Substitutions in a nanobody designed against an HNH endonuclease from Actinomycetota

Target sequence: MEAVLRRAQNVSLDYQPGFFRANGWLSLNIGSTSRRLYKLGRDDYVALVDRANNEPILLLELGERHYWWFQSRFYIDIDGLSEDEVNALLVTRLQRERQHIANAQATIASGTQPQPSGRKKIPEDVKQLVMVRDGAKCAYCGSTVDIQFDHIIPISLGGSSNPENLQILCGPCNRRKGAGVAIDPRYINPQTTSSATTTPTLPHDQSVPWWQQPGMQS

Starting nanobody, numbered sequentially rather than by an antibody scheme: QVQLVESGGGLVQAGDSLRVSCAGSGFTFILYILGWFRQAPGKEREFVASIQPSGDTYYADSVRGRFTISRDNAESMMYLQMNSLKPEDTAVYYCAAVNPLSLTSSGKPKSVYWGQGTQVTVSS

In silico complex, binder last:
């Protein structure tokens, strides 16, 4: 069982600054849809970006979906995770990514060929976990014959022997496998520019939503 | 964990000024609508003032022109400057915070966070 905190690749944030130090619009893009969230001054926007670089920000709750912003990425949580839980998950994920890159860089710098013992370094319990997980079938074609354990990222490039870096391939599919790269597309919709009007400080429009929440009186 | 802590209340005379403060922690202060509410003995809690992330402000008619709400996003502080105080301003003053983008399906805020309150007493 795993907590659902998944990267939202179709989400981005856009800030359209105003003229002459006027407040700008902060907008959230989800796929091809864009919505304005806030008018913010540039200093407040910069402070928000700096905060997001150091800790996850809960940006939007829409139904069961909680949208989190951390550094340059966005994430969706449907389990009602706390900020501390989200922070723990993301910091840990980032640490694993950095270690993965460092391992790969060390391997390239050493000039070492992939070691044959890499196949022998997979613990038996990890092999059994992967076999149960994948149904003892090739991930590409579903064959149950000539099954091999394959490192998704090769050990020679810093790949681990953890279950998440292992798959089952048959001999033919394993030989056809090449290095693949997925590119994370990003969509930006800069549609919304409109004249700002000075807002009068009349209480009627804004005080109505607040007075409708008196249930905080015990 | 969201926390709001008021301070600066006290006993003053009619016509005096007083500033109350609210310190916020455990949430992204910049994104929240903030407000001041008050509750006099035997009365329901009532709206005093609110301030949007944009800096736009709103006031109850009973305090307009006398009270000024402000926020310092860098320090995560909200203030209420109360001038020309009257005995009817006597109440416990509460700060409140709402994320306007965390709404129920009916469009109401999922949560309103409250401070513990600070007493303001204005004697005649």
């Amino acid at each position: 069982m795993e907590a659902v905190l998944r990267r939202a690749q179709n989400v981005s944030l856009d800030y359209q600054p105003g003229f002459f130090r006027a407040n700008g619009w902060l907008s959230l893009n989800i796929g091809s849809t864009s919505r304005r969230l806030y008018k913010l001054g540039r200093d407040d926007y910069v402070a928000l970006v700096d905060r997001a670089n150091n800790e996850p920000i809960l940006l939007l709750e829409l139904g069961e979906r909680h949208y989190w912003w951390f550094q340059s990425r966005f994430y969706i949580d449907i389990d009602g995770l706390s900020e501390d839980e989200v922070n723990a998950l993301l910091v840990t994920r980032l640490q694993r990514e950095r270690q993965h890159i460092a391992n790969a860089q060390a391997t390239i710098a050493s000039g070492t060929q992939p070691q044959p013992s890499g196949r022998k370094k997979i613990p038996e319990d990890v092999k059994q976990l992967v076999m149960v997980r994948d149904g003892a079938k090739c991930a590409y074609c579903g064959s149950t014959v000539d099954i091999q354990f394959d490192h998704i990222i090769p050990i020679s490039l810093g790949g681990s022997s953890n279950p998440e870096n292992l798959q089952i391939l048959c001999g033919p599919c394993n030989r056809r496998k090449g290095a693949g790269v997925a590119i994370d597309p990003r969509y930006i919709n800069p549609q919304t520019t409109s004249s700002a009007t000075t807002t009068p400080t009349l209480p009627h429009d804004q005080s109505v939503p607040w007075w409708q929440q008196p249930g905080m009186q015990s | 964990q969201v926390q709001l802590v008021e301070s600066g209340g006290g006993l003053v005379q009619a016509g005096d000024s007083l500033r109350v403060s609210c310190a916020g922690s455990g949430f992204t202060f910049i994104l929240y609508i903030l407000g001041w509410f008050r509750q006099a003995p035997g009365k329901e809690r009532e709206f005093v003032a609110s301030i949007q992330p944009s800096g736009d402000t709103y006031y109850a008619d009973s305090v307009r022109g006398r009270f000024t709400i402000s926020r310092d996003n860098a320090e995560s502080m909200m203030y209420l400057q109360m001038n020309s105080l009257k005995p009817e301003d006597t109440a416990v003053y509460y700060c409140a915070a709402v994320n306007p983008l965390s709404l129920t399906s009916s469009g109401k805020p999922k949560s309103v966070y409250w401070g513990q309150g600070t007493q303001v007493t204005v004697s005649s």

All structures and binding effects described here were computed, and only experiments could confirm them.

The first candidate introduced Leu31→Ile in CDR1 and Tyr58→Phe in CDR2, and its predicted binding was weaker than that of the starting design, which remained the template. Ile31 lay against the target's Tyr38 and Leu48, as leucine had. Tyr58 had only grazed target Leu202 and Pro203, whereas Phe58 met Pro209 and Trp211, and the binder shifted its position. Altered branching at 31 or the missing hydroxyl at 58 could have been responsible, but the two were not separated.

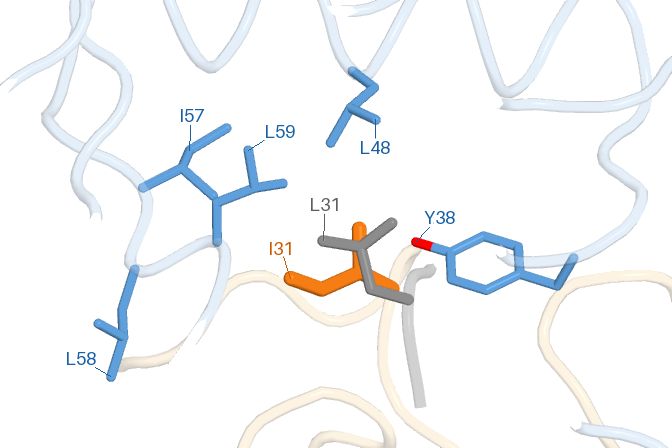
Leu31→Ile beside target Tyr38, Leu48 and Leu59, with the old side chain in gray, the new one in orange and target residues in blue. Only one of the repeated predictions is pictured each time, with dashes for its possible hydrogen bonds; a bond that most other predictions lack is treated as absent in the text.

Pairing Ile30→Asn with Gly35→Ile, both in CDR1, made predicted binding much weaker. No reliable complex was obtained, and the template was kept. Ile30 had rested on Ala47 and Leu48 of a target helix, a nonpolar surface that offers little to an amide. Gly35 had lain at the edge of target Trp210, where a branched side chain may not have had room. Either change could have disrupted the fit.

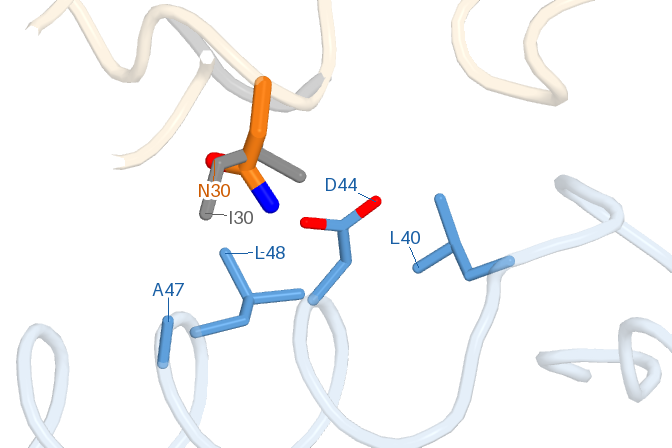
Ile30→Asn, overlaid on the template's pose, near target Leu40, Asp44, Ala47 and Leu48.

With Val98→Asn alone, in CDR3, predicted binding was stronger, and this candidate became the template. Both side chains lay against target Trp210, but the binder settled differently. Its Phe47 moved from Trp210 to Trp211, Ser50 also reached Trp211, and Ile30 reached Leu40, while Leu101 lost its packing with Tyr38 and Lys110 its packing with Glu61. The contacts at position 98 did not explain the gain, which may have come from this wider rearrangement.

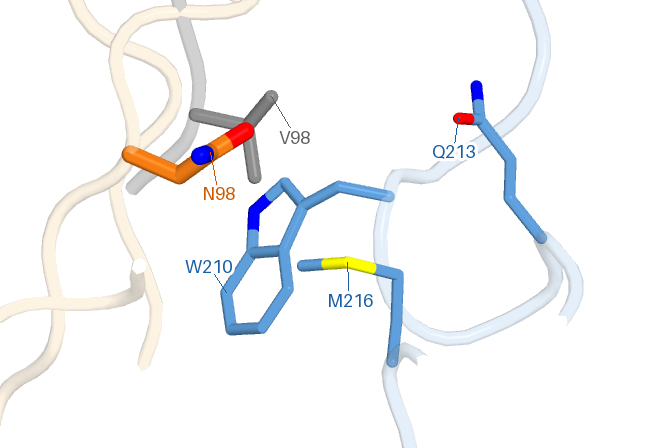
Val98→Asn with target Trp210, Gln213 and Met216.

The combination of Thr28→Val, Leu31→Glu, Ser50→Lys and Leu103→Ala gave far weaker predicted binding and was discarded. The binder could not be placed with any certainty. In the template, Thr28 had touched target Arg51 and Ile57, Leu31 had packed against Leu48, and Ser50 against Trp211. Leu103, in CDR3, had covered target Leu62 and Pro203 while its backbone hydrogen-bonded to Glu61 and Gly63. Placing charges against nonpolar surfaces and trimming the leucine at 103 were all plausible costs, although none was isolated here.

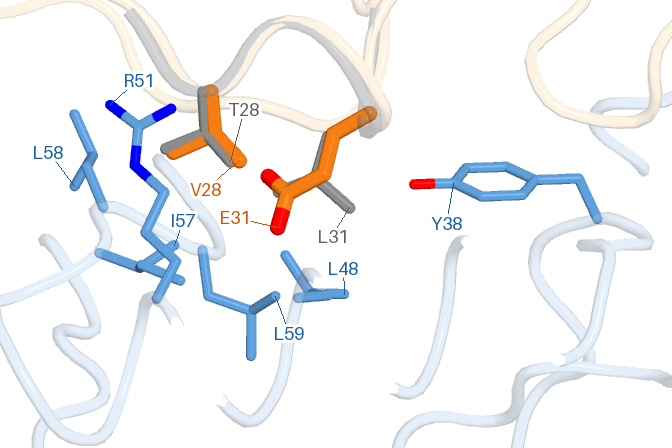
Leu31→Glu and Thr28→Val, superimposed on the template's pose, with target Tyr38, Leu48, Arg51 and Ile57.

Ile33→Ser in CDR1 and Gln52→Glu in CDR2 together strengthened predicted binding, and both were carried forward. Ser33 still touched target Trp210 despite its smaller size. Gln52 had made only marginal contact with target Gln206 and Ser207, whereas Glu52 formed a hydrogen bond to Trp210. A carboxylate is a good acceptor for an indole NH, and serine may have left space for such an arrangement. In the binder's framework, Phe37 gained contact with target Met216 and Arg45 bonded to that residue's backbone. Packing against target Asp44 passed from Asn73 to Ile30. The benefit could be assigned only to the pair.

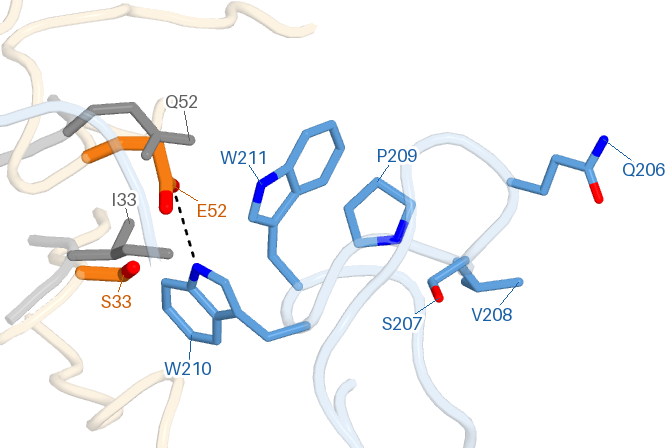
Gln52→Glu and Ile33→Ser beside target Gln206, Ser207, Trp210 and Trp211.

Pro109→Tyr, in CDR3, left predicted binding essentially unchanged and was not adopted. Proline had touched target Gln213. Tyrosine kept that contact, extended to Trp210 and Gln206, and formed a hydrogen bond with Gln206. These additions brought no evident benefit, perhaps because they were offset by the loss of proline's restraint on the loop.

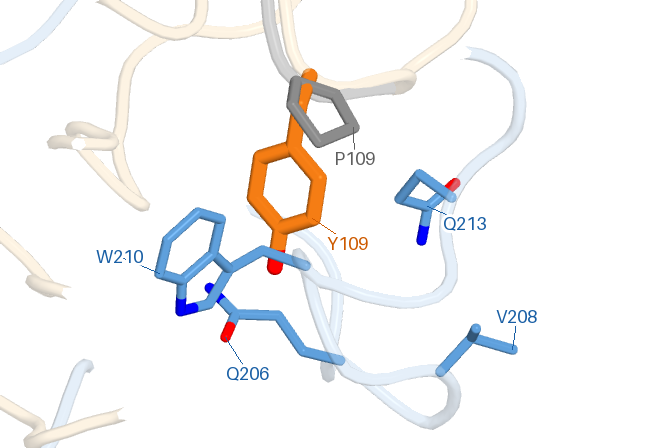
Pro109→Tyr with target Gln206, Trp210 and Gln213.

Predicted binding was also about the same after Val112→Ile in CDR3, so the template retained valine. Both residues sat against target Trp210 and Met216. The extra carbon found no new partner, suggesting that valine already covered this nonpolar patch adequately.

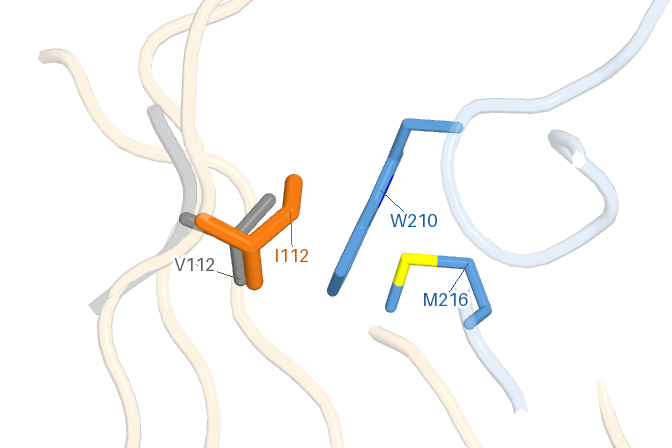
Val112→Ile against target Trp210 and Met216.

The single substitution Leu31→Tyr sharply weakened predicted binding and was rejected. Leu31 had nestled against the target's Leu48 and Leu59, where a helix meets a strand, and with tyrosine no dependable binding arrangement emerged. The rigid ring and its hydroxyl were probably too bulky or too polar for this site.

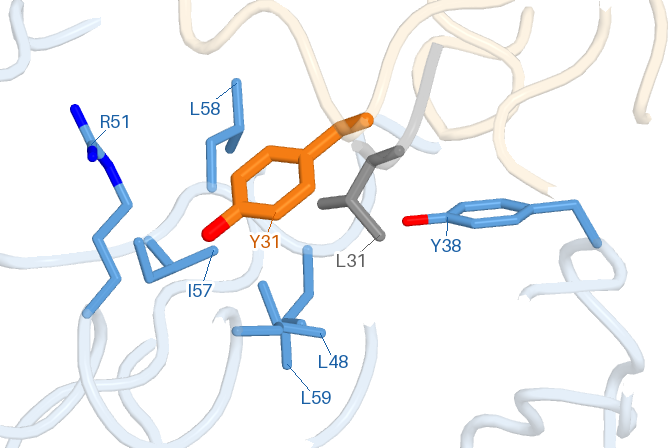
Leu31→Tyr among target Tyr38, Leu48, Ile57 and Leu59.

For Ser102→Asn, in CDR3, predicted binding was weaker, and serine was kept. The serine had formed a hydrogen bond to target Glu61, whereas asparagine remained in contact without making that bond. Elsewhere, the binder's Leu31 gained contact with Tyr38 and its Thr28 lost contact with Arg51. The missing polar interaction was the likeliest cause, since an amide need not reproduce the geometry of a short hydroxyl side chain.

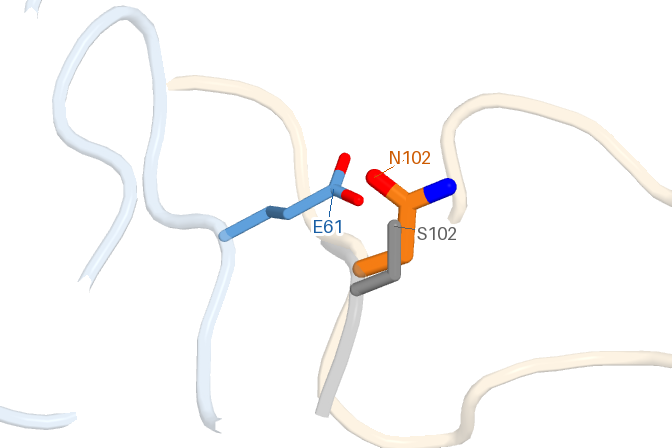
Ser102→Asn next to target Glu61.

Leu31→Asp on its own produced much weaker predicted binding, leaving the template as it was. The calculation yielded no trustworthy complex. Aspartate would have removed the hydrophobic contact with target Leu48 and Leu59 and placed a charge where it was costly to shed water. Together with the tyrosine result, this suggested that the site was selective for both shape and nonpolar character.

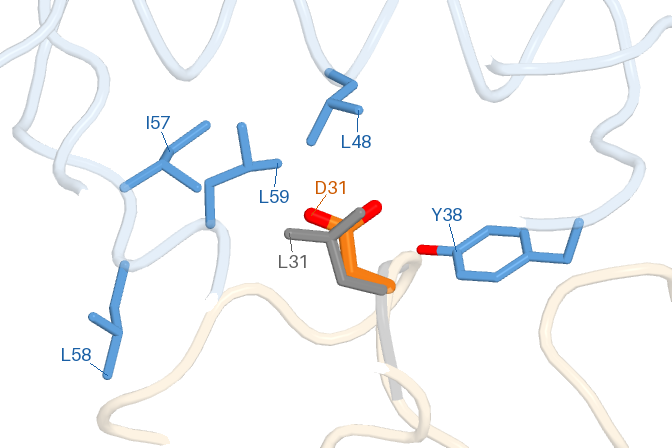
Leu31→Asp, laid onto the template's pose, with target Tyr38, Leu48 and Leu59.

Ser102→Arg made no appreciable difference to predicted binding and was not taken forward. Arginine replaced the hydrogen bond to target Glu61 with a salt bridge. The binder's Ser54 gained a backbone hydrogen bond with Lys39, but Ile30 drew away from Leu40 and Asp44, and Pro109 from Gln213. Set beside the asparagine result, this suggested that a polar interaction with Glu61 mattered, and that a hydroxyl served about as well as a positive charge.

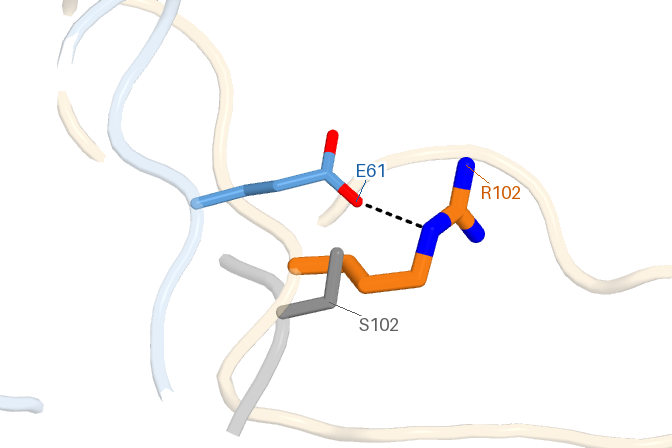
Ser102→Arg next to target Glu61.

A candidate carrying Ile30→Leu, Tyr58→Asn, Leu101→Ala and Leu103→Tyr showed stronger predicted binding and replaced the template. Leu30 kept the contacts with target Leu40 and Leu48 but gave up Asp44 and Ala47, while Asn58 touched Trp211 as tyrosine had. In CDR3, Ala101 preserved leucine's contacts with target Leu37, Tyr38 and Leu60 and its backbone bond to Glu61, so a large side chain appeared unnecessary there. Tyr103 retained the backbone bonds to Glu61 and Gly63 and the packing with Leu62 and Pro203, and its ring also reached Leu60.

In the same model, the binder's Leu31 gained target Tyr38 and Leu40, and Ser54 paired with the backbone of Lys39. Contacts were lost between binder Thr28 and target Arg51, Pro53 and Tyr38, and Pro109 and Gln213. Fuller coverage of the target's leucines was a reasonable explanation for the gain, but no single substitution could be credited.

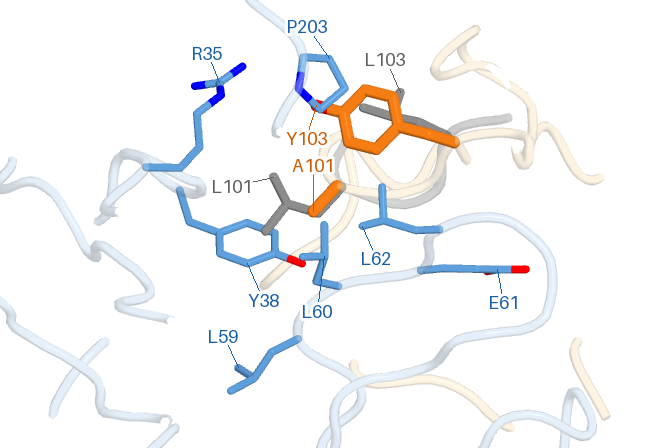
Leu103→Tyr and Leu101→Ala along target Tyr38, Leu60, Glu61, Leu62 and Pro203.

Predicted binding became weaker when Leu31→Met was combined with Thr104→Leu in CDR3, and neither was retained. Met31 touched target Leu48 and Leu59 but lacked leucine's contacts with Tyr38 and Leu40. Thr104 had scarcely met the target, whereas Leu104 lay against Leu37 and Gln206 and bonded to Gln206 through its backbone. Although some other contacts appeared, the binder's Asn99 lost its hydrogen bond to Tyr38, and Ala101 separated from Tyr38 and Leu60. Loosening around target Tyr38 may have outweighed the gains, and either substitution could have caused it.

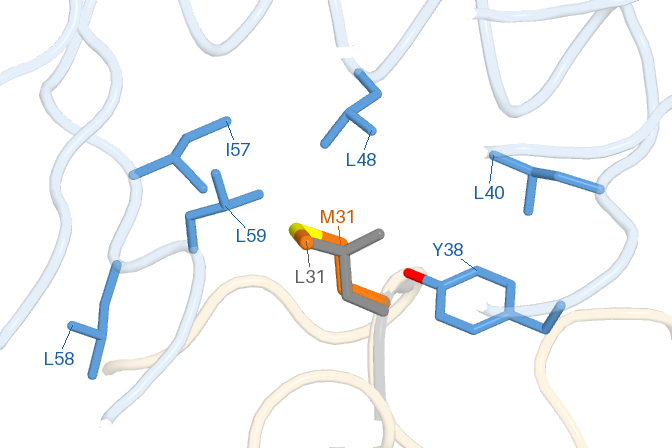
Leu31→Met with target Tyr38, Leu40, Leu48 and Leu59.

Thr28→Trp, Ala96→Val, Tyr103→Phe and Thr104→Tyr, made together, left predicted binding far weaker, and the template stood. Trp28 lay on target Ala47 and Arg51 instead of Ile57, and the nearby Leu30 lost Leu48. Val96 touched target Trp210 as alanine had, but the binder's Phe37 no longer did. Phe103 contacted target Arg35 and Leu60, giving up Leu62, Pro203 and the backbone bond to Gly63, while Tyr104 found no stable partner. Added bulk may have displaced several parts of the interface, though the individual effects were unresolved.

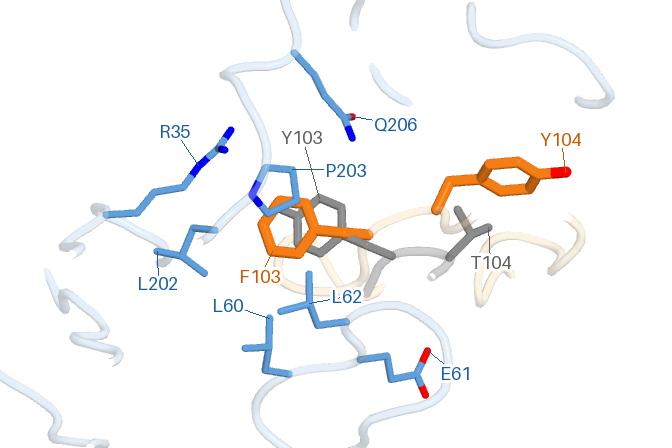
Tyr103→Phe and Thr104→Tyr near target Arg35, Leu60, Glu61, Leu62 and Pro203.

The best design overall therefore carried Ile30→Leu, Ile33→Ser, Gln52→Glu, Tyr58→Asn, Val98→Asn, Leu101→Ala and Leu103→Tyr. Its predicted binding was much stronger than that of the starting nanobody, and its interface was modelled with confidence.

Final sequence: QVQLVESGGGLVQAGDSLRVSCAGSGFTFLLYSLGWFRQAPGKEREFVASIEPSGDTNYADSVRGRFTISRDNAESMMYLQMNSLKPEDTAVYYCAANNPASYTSSGKPKSVYWGQGTQVTVSS

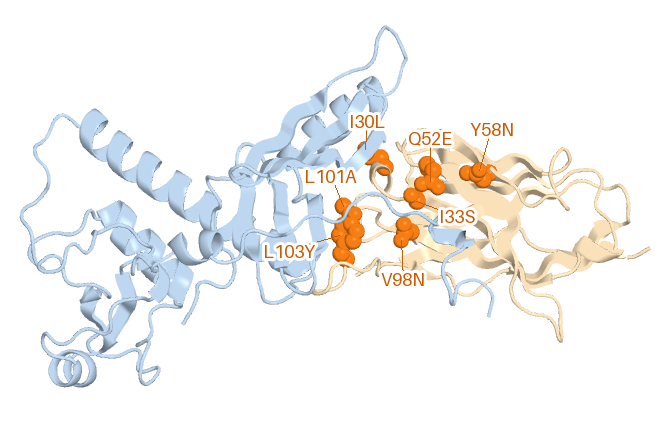
The whole final complex, with the target in pale blue, the binder in pale orange and side chains that differ from the start as orange spheres.

Taken together, the predictions favored aliphatic side chains at binder positions 30 and 31, against target Tyr38, Leu40 and Leu48. Leucine was preferred at 31, where tyrosine and aspartate were each very damaging alone and every other replacement appeared in a candidate predicted to bind more weakly. Along the target strand around Glu61, the predictions favored backbone pairing by residues 101 and 103, with alanine sufficient at 101 and tyrosine at 103 covering Leu60, Leu62 and Pro203. Position 102 was best served by serine or arginine able to engage Glu61, and less well by asparagine.

Around target Trp210 and Trp211, the favored arrangement combined the binder's framework Phe37 and Phe47 with compact polar residues at 33, 58 and 98 and a hydrogen-bonding glutamate at 52, although only Asn98 was tested alone. Larger side chains at 109 and 112 offered no predicted advantage. The clearest thing to avoid was a negative charge or an aromatic ring at 31. More tentatively, the predictions argued against a polar residue at 30, lysine at 50 and added bulk at 28, 35, 96 or 104, all of which were seen only in combination with other changes.